# Exploring a minibinder against profilin

The target is profilin, from Bilateria.

Target sequence: MDPGPDTIFHLGCTTSVQLQTCPSCVCREASLGVDNISPPKDKVKMNQLQNLLHDALISTEHVEHCCILRRKDVSLRASSVGFTLYQDQIQMFVDAFKNPPQTREDGLYFEDRHYKCVRADKNAVYAKCGKRGLVIVRTGSLLIVGTYNDNMYPSVCVEAVEKLADYFKEKGK

Starting binder: QELSPEELNEFQEKILKEKFPNKKPDEIFILPIKKKGNYILAYYIVDDPNYGKPKRVPFKTIEEAEEKI

Computed backbone of the complex, before any changes:
Amino acid sequence: MDPGPDTIFHLGCTTSVQLQTCPSCVCREASLGVDNISPPKDKVKMNQLQNLLHDALISTEHVEHCCILRRKDVSLRASSVGFTLYQDQIQMFVDAFKNPPQTREDGLYFEDRHYKCVRADKNAVYAKCGKRGLVIVRTGSLLIVGTYNDNMYPSVCVEAVEKLADYFKEKGK
Amino acid sequence: QELSPEELNEFQEKILKEKFPNKKPDEIFILPIKKKGNYILAYYIVDDPNYGKPKRVPFKTIEEAEEKI
Repeated sequence: MDPGPDTIFHLGCTTSVQLQTCPSCVCREASLGVDNISPPKDKVKMNQLQNLLHDALISTEHVEHCCILRRKDVSLRASSVGFTLYQDQIQMFVDAFKNPPQTREDGLYFEDRHYKCVRADKNAVYAKCGKRGLVIVRTGSLLIVGTYNDNMYPSVCVEAVEKLADYFKEKGK
Repeated sequence: QELSPEELNEFQEKILKEKFPNKKPDEIFILPIKKKGNYILAYYIVDDPNYGKPKRVPFKTIEEAEEKI
């Protein structure tokens, strides 16, 4: 079993950052590259994914937590602030697509709750526990995961996650 | 012409209560989905023997969707 990546970041402070622009340029923090710790290319890409999660999902106010997983290596690529994920949870999200009929029968166990699975197929897994829910949408290489709580509209959460997944599909991902 | 998130949520709650009274909230998911200026009402049911053939009902107004369900 591949233990998977352990590089989960909570990069939730993305509210004023656009995908195509460097946020430090707005602050003009000395113009000398990045006042942030010298980010490698992987860090810059990770910040972009976090900004995208915020702008596409969190900003709707109907997605409580969200993340992007890469299916090939079962790794976490980005997550929203406060969404702490362990490797076995990430593996469980990926495994939910391996046998959809079994997933529909078993449901998902996440954060000490049993979510009943209302949809599991090649493209998506939707699971609910009371008024809380999990929405997982597959692209070519990624899983886009969103959650909602009892103060949120599930259809808005689903629409947002599906739209973000469509964005990645259009990019060949 | 465009339905608000509040209107869509109220609609899905109404359908659950009126058309699926024997289903618990976590046993069914009623999704009004916006697609290209139109809406599709999709719904998924736990342990549905007809899974793989989800009900998808296109609609432009709530009244239209209620008639089709």

All structures here are modelled, and each effect on binding is judged from a computed interface rather than measured.

## 1. D26K/E27R

This candidate is predicted to bind far more weakly than the starting design, our first template. Both acidic loop residues form salt bridges with the target's K116, and D26 also lies against its K128 and C129. With both made positive, the model finds no reliable binding arrangement, plausibly because the loop now repels these lysines.

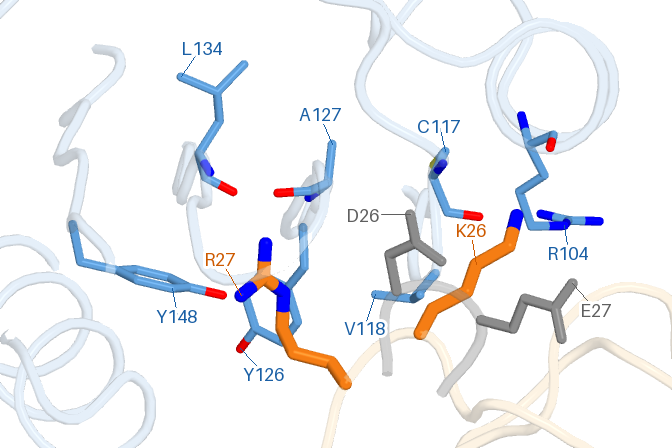
D26K/E27R overlaid on the template's pose near target V118 and Y126, with old side chains gray, new ones orange and target residues blue. The close-ups each come from a single predicted structure, whose polar contacts are dashed; some don't hold up in repeat predictions, and the text doesn't count them.

## 2. D47V

The calculation strongly disfavors D47V. The binder's D47 sits in a loop and makes no consistent contact with profilin, yet the valine version cannot be placed with confidence. Contacts do not explain this, though aspartate may help shape the loop.

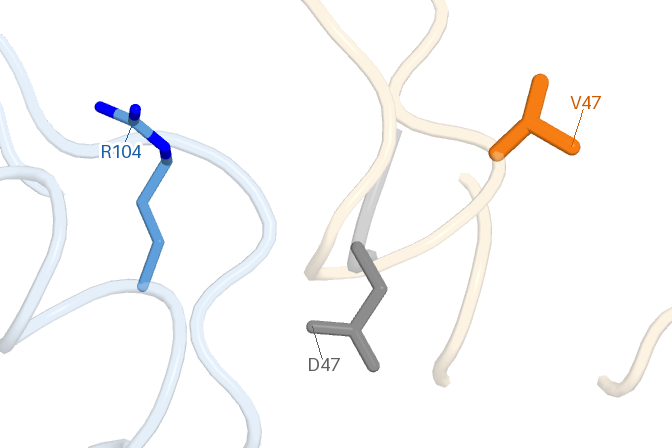
D47V overlaid on the template's pose, with target R104.

## 3. P25E

P25E comes out ahead in the prediction. Proline at this loop position offers only a backbone hydrogen bond to the target's K128. Glutamate keeps that bond and adds packing and a salt bridge with target K131, so an extra negative charge appears to suit this lysine-rich patch. This candidate becomes the template.

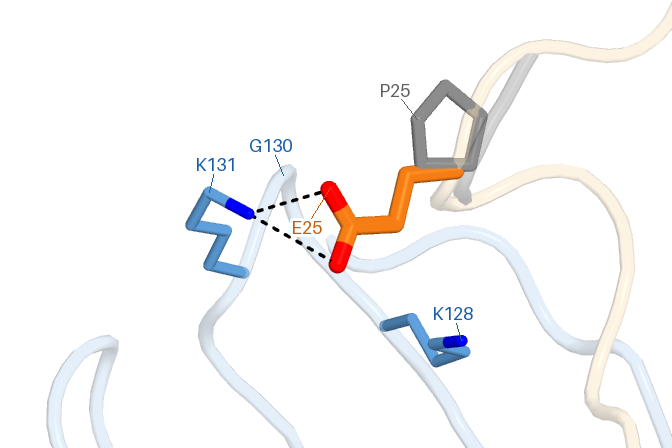
P25E beside target K128, G130 and K131.

## 4. F29K/P32T

These first-strand changes are predicted to diminish binding sharply, and no dependable pose emerges. In the template, F29 rests on a largely nonpolar surface formed by target V118, Y126, K128, Y148, P154 and V158, while P32 only grazes target S155. Burying a charge at position 29 is the likelier problem, although the changes are not tested separately.

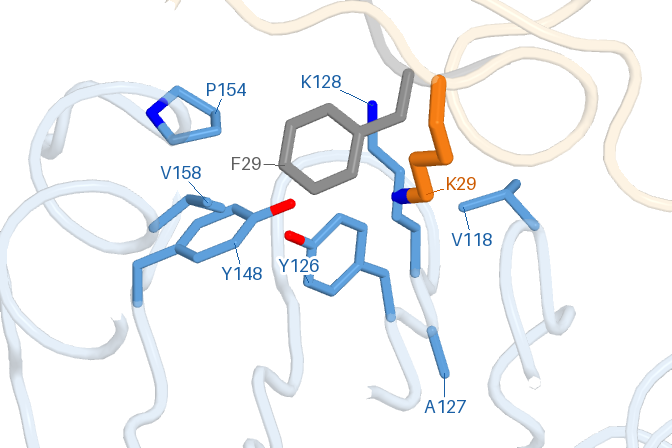
F29K overlaid on the template's pose among target V118, Y126, K128 and Y148.

## 5. L31Q

With L31Q, the binder is predicted to bind much worse. The first-strand leucine packs against target Y126, S155 and V158. Glutamine gains a hydrogen bond to the S155 backbone but loses Y126, and the binder's F29 loses touch with target Y148. One hydrogen bond seems poor compensation for the lost nonpolar packing.

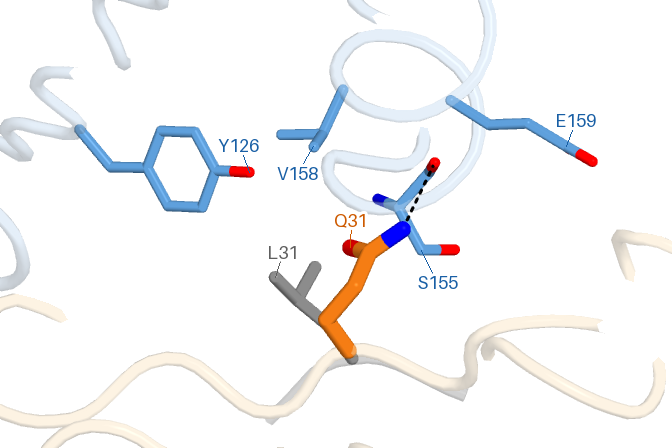
L31Q near target Y126, S155 and V158.

## 6. E25F

E25F falls far behind in the prediction. Phenylalanine cannot reproduce glutamate's salt bridge with target K131, and the binding mode becomes uncertain. Proline holds a pose here without any charge, so the ring's bulk may also be at fault.

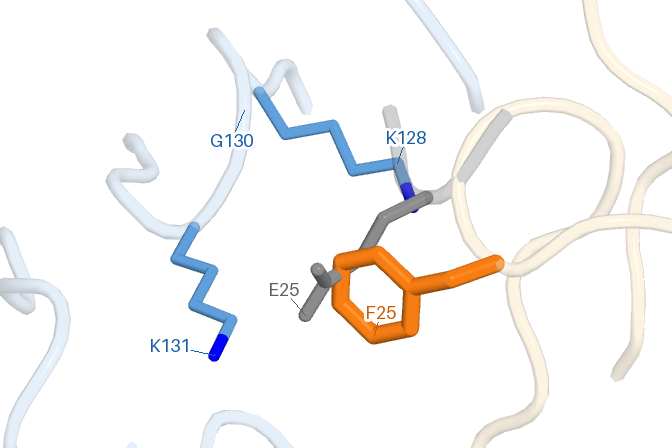
E25F beside target K128, G130 and K131.

## 7. N9L

A large drop in binding is predicted for N9L. The first-helix asparagine lies against target Y153, and with leucine the model cannot settle on a convincing complex. Leucine often packs well on tyrosine, so this contact offers no clear explanation.

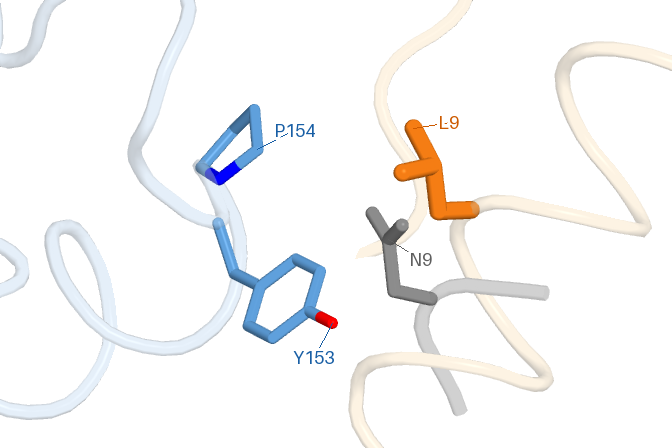
N9L near target Y153 and P154.

## 8. E25P/A65L

This pair is heavily disfavored by the calculation. Restoring proline keeps the backbone bond to target K128 but gives up the packing and salt bridge with K131. Position 65, in the second helix, has no lasting target contact as either residue, and the binder's Y51 gains packing on target A120. Undoing P25E probably contributes to the loss, but A65L may share the responsibility.

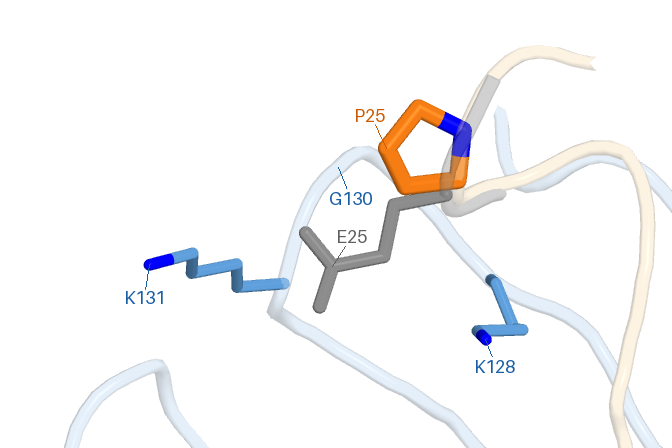
E25P beside target K128, G130 and K131.

## 9. F29L/V46A

The F29L/V46A candidate is predicted to bind more tightly. Leucine keeps target V118, Y126 and K128 but no longer reaches Y148, P154 or V158. Loop position 46 just brushes target C117 and V118 before and after. Meanwhile, the binder's E25 gains packing on target G130 and loses its salt bridge with K131.

Smaller side chains may let the binder seat more comfortably, though the contacts do not establish this and neither change can be credited alone. Both enter the template.

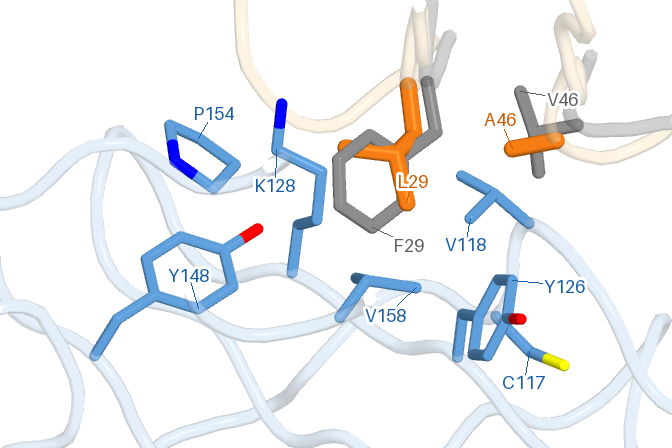
F29L/V46A with target C117, V118, Y126 and K128.

## 10. P5R/Y44Q

Predicted binding is far weaker for P5R/Y44Q, which yields no trustworthy pose. In the template, first-helix P5 touches target Y153, while second-strand Y44 packs against target V118, R119 and Y126 and hydrogen-bonds to R119. Glutamine lacks that broad aromatic face, a plausible cause, but the new arginine could also matter.

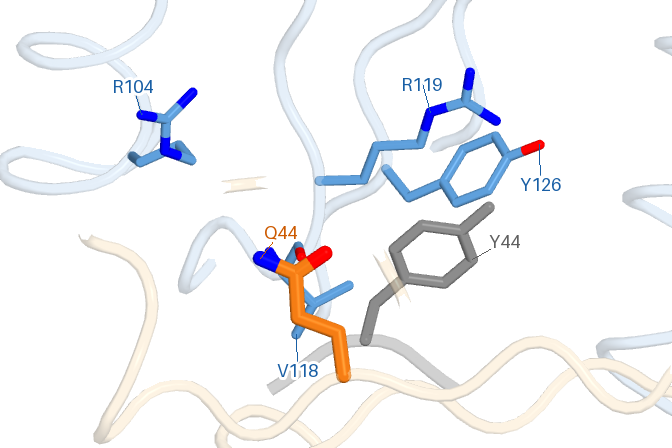
Y44Q overlaid on the template's pose near target V118, R119 and Y126.

## 11. E25K/E27Y

The prediction puts this candidate behind the template, where E25 now forms a salt bridge with target K128. Lysine retains only the backbone bond to that residue. Tyrosine at 27 packs on target K116 in place of a salt bridge, and the binder's D26 loses its own bridge to K116. New packing by binder I33 on target E159, and by binder A46 on target V118, apparently cannot offset the lost charge pairing.

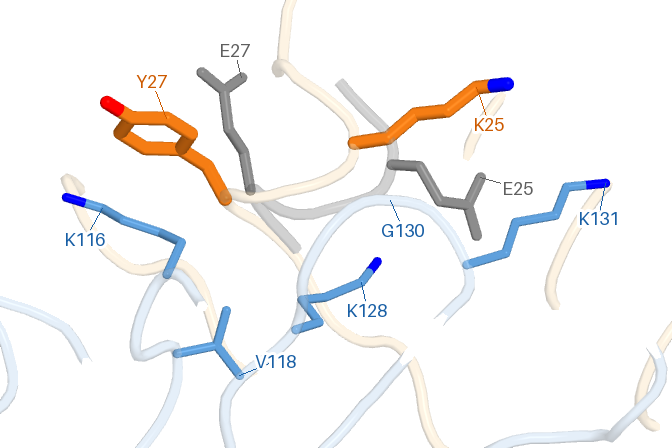
E25K/E27Y near target K116, K128 and K131.

## 12. E6K/E10D

These first-helix changes leave predicted binding essentially level. Lysine at 6 lies more fully against target Y153 than glutamate does, while position 10 has no regular target contact either way. The added packing brings no clear net benefit, and the template stays.

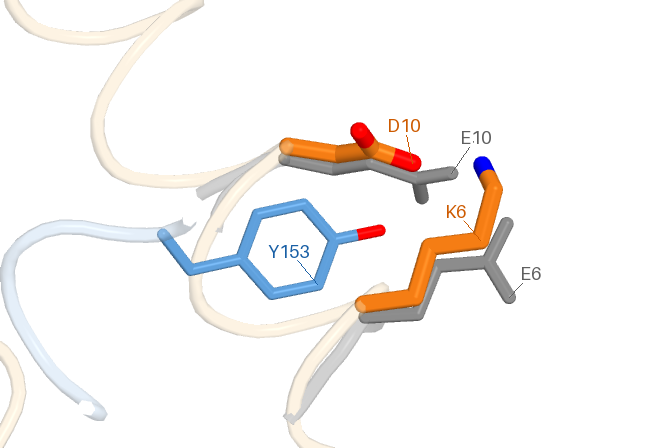
E6K/E10D with target Y153.

## 13. E6T/N9A

E6T/N9A is predicted to bind worse. Threonine skims target Y153 much as glutamate does, and alanine still packs against it. The smaller residues may cover the ring less well, but the contact pattern is unchanged and gives no firm reason.

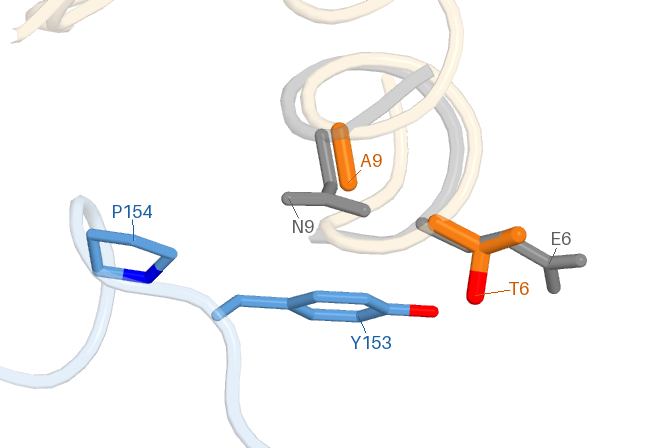
E6T/N9A near target Y153 and P154.

## 14. E25K

On its own, E25K is predicted to diminish binding. Lysine keeps the backbone bond to target K128 and packing on G130 and K131, but cannot form the salt bridge with K128. The binder's D26 and E27 also lose their bridges to target K116, and D26 its hydrogen bond to G130. One charge reversal thus appears to unsettle the whole loop, and could account for candidate 11 without E27Y.

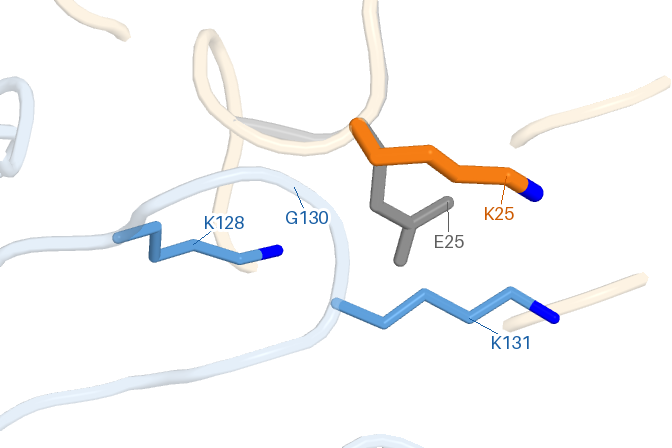
E25K beside target K128, G130 and K131.

## 15. N9H/L31V

The calculation disfavors N9H/L31V. Histidine maintains the contact with target Y153, but the shorter valine reaches only target V158 and loses S155. The binder's Y51 picks up target R119. Reduced reach at 31 may explain the decline, although histidine's contribution is unresolved.

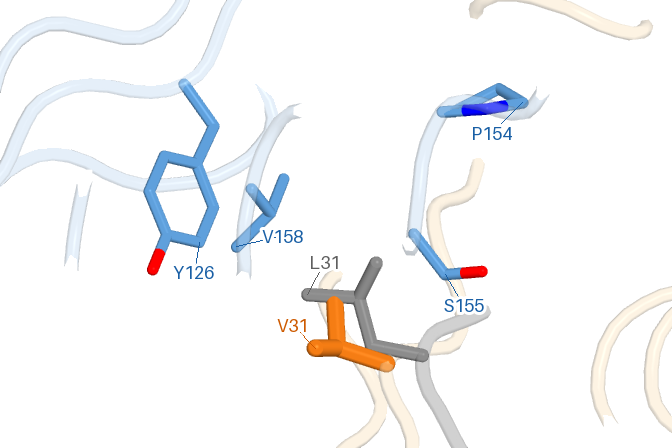
L31V near target S155 and V158.

## 16. D26Y/L31W

This candidate comes out far behind in the prediction. Tyrosine at 26 loses all of aspartate's steady contacts, including the salt bridge with target K116 and the hydrogen bond to the G130 backbone. Tryptophan at 31 keeps target V158 and trades S155 for R119 and Y126. Elsewhere, binder E25, E27 and Y44 lose contacts with target K131, K116 and V118, respectively. Either the missing charge or the added bulk could be displacing the binder.

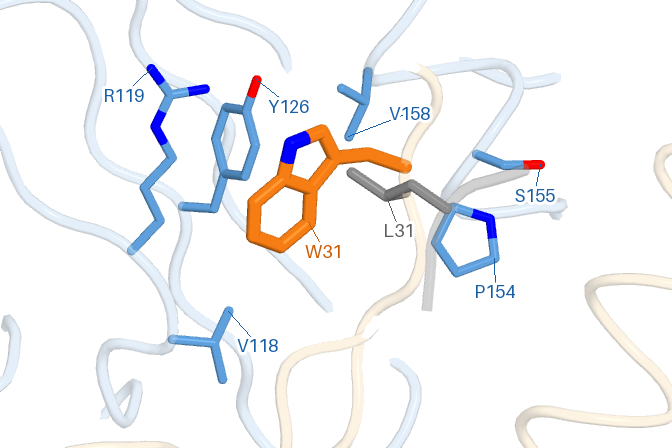
L31W among target R119, Y126, S155 and V158.

## 17. P5D/E6K

P5D/E6K is predicted to boost binding. Aspartate packs against target Y153 and V156, where the template's proline touches only Y153, and lysine strengthens the glancing contact at 6. Aspartate also generally suits the beginning of a helix. E6K brings no net gain in candidate 12, which points toward P5D or the combination, but neither change is tested alone. Both are kept.

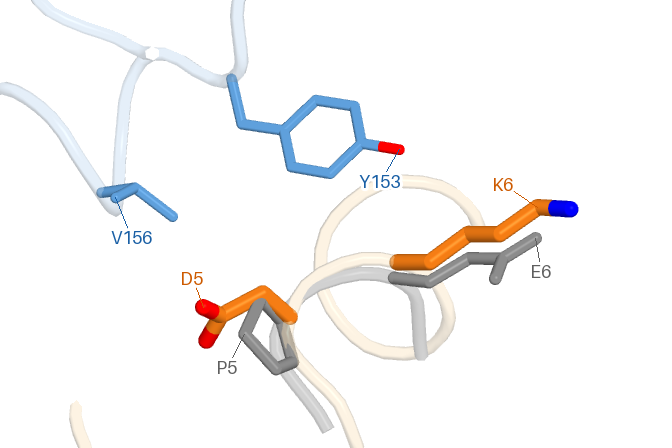
P5D/E6K beside target Y153 and V156.

## The resulting design

Candidate 17 is the best overall, carrying P5D/E6K/P25E/F29L/V46A. Its interface is modelled with confidence, and it is predicted to bind far better than the starting design.

Final binder: QELSDKELNEFQEKILKEKFPNKKEDEILILPIKKKGNYILAYYIADDPNYGKPKRVPFKTIEEAEEKI

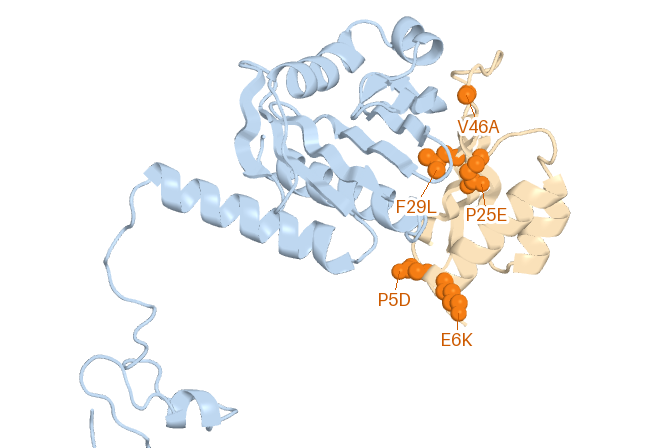
The final complex, with profilin pale blue, the binder pale orange and side chains that differ from the start as orange spheres.

## What profilin wants from a binder

The predictions favor an acidic loop at binder positions 25 to 27, facing target K116, K128 and K131. Individual salt bridges shift between models, and the final design retains the one from E25 to target K128. Backbone bonds from binder E25 and I28 to K128, and a bond from D26 to the target's G130 backbone, complete this patch. Candidates with positive or aromatic residues in this loop all fall behind.

On the first strand, medium-sized nonpolar side chains are favored: L29 against target V118 and Y126, and L31 against target S155 and V158. Glutamine at 31 is strongly disfavored, as are candidates containing K29, V31 or W31 alongside other changes. The final design also keeps two binder tyrosines, with Y44 engaging target V118, R119 and Y126, and Y51 engaging target R104 and A120.

Around target Y153, the favored combination is the binder's polar trio D5, K6 and N9, with leucine at 9 best avoided. The predictions also favor keeping the binder's D47, even though it makes no steady contact with profilin.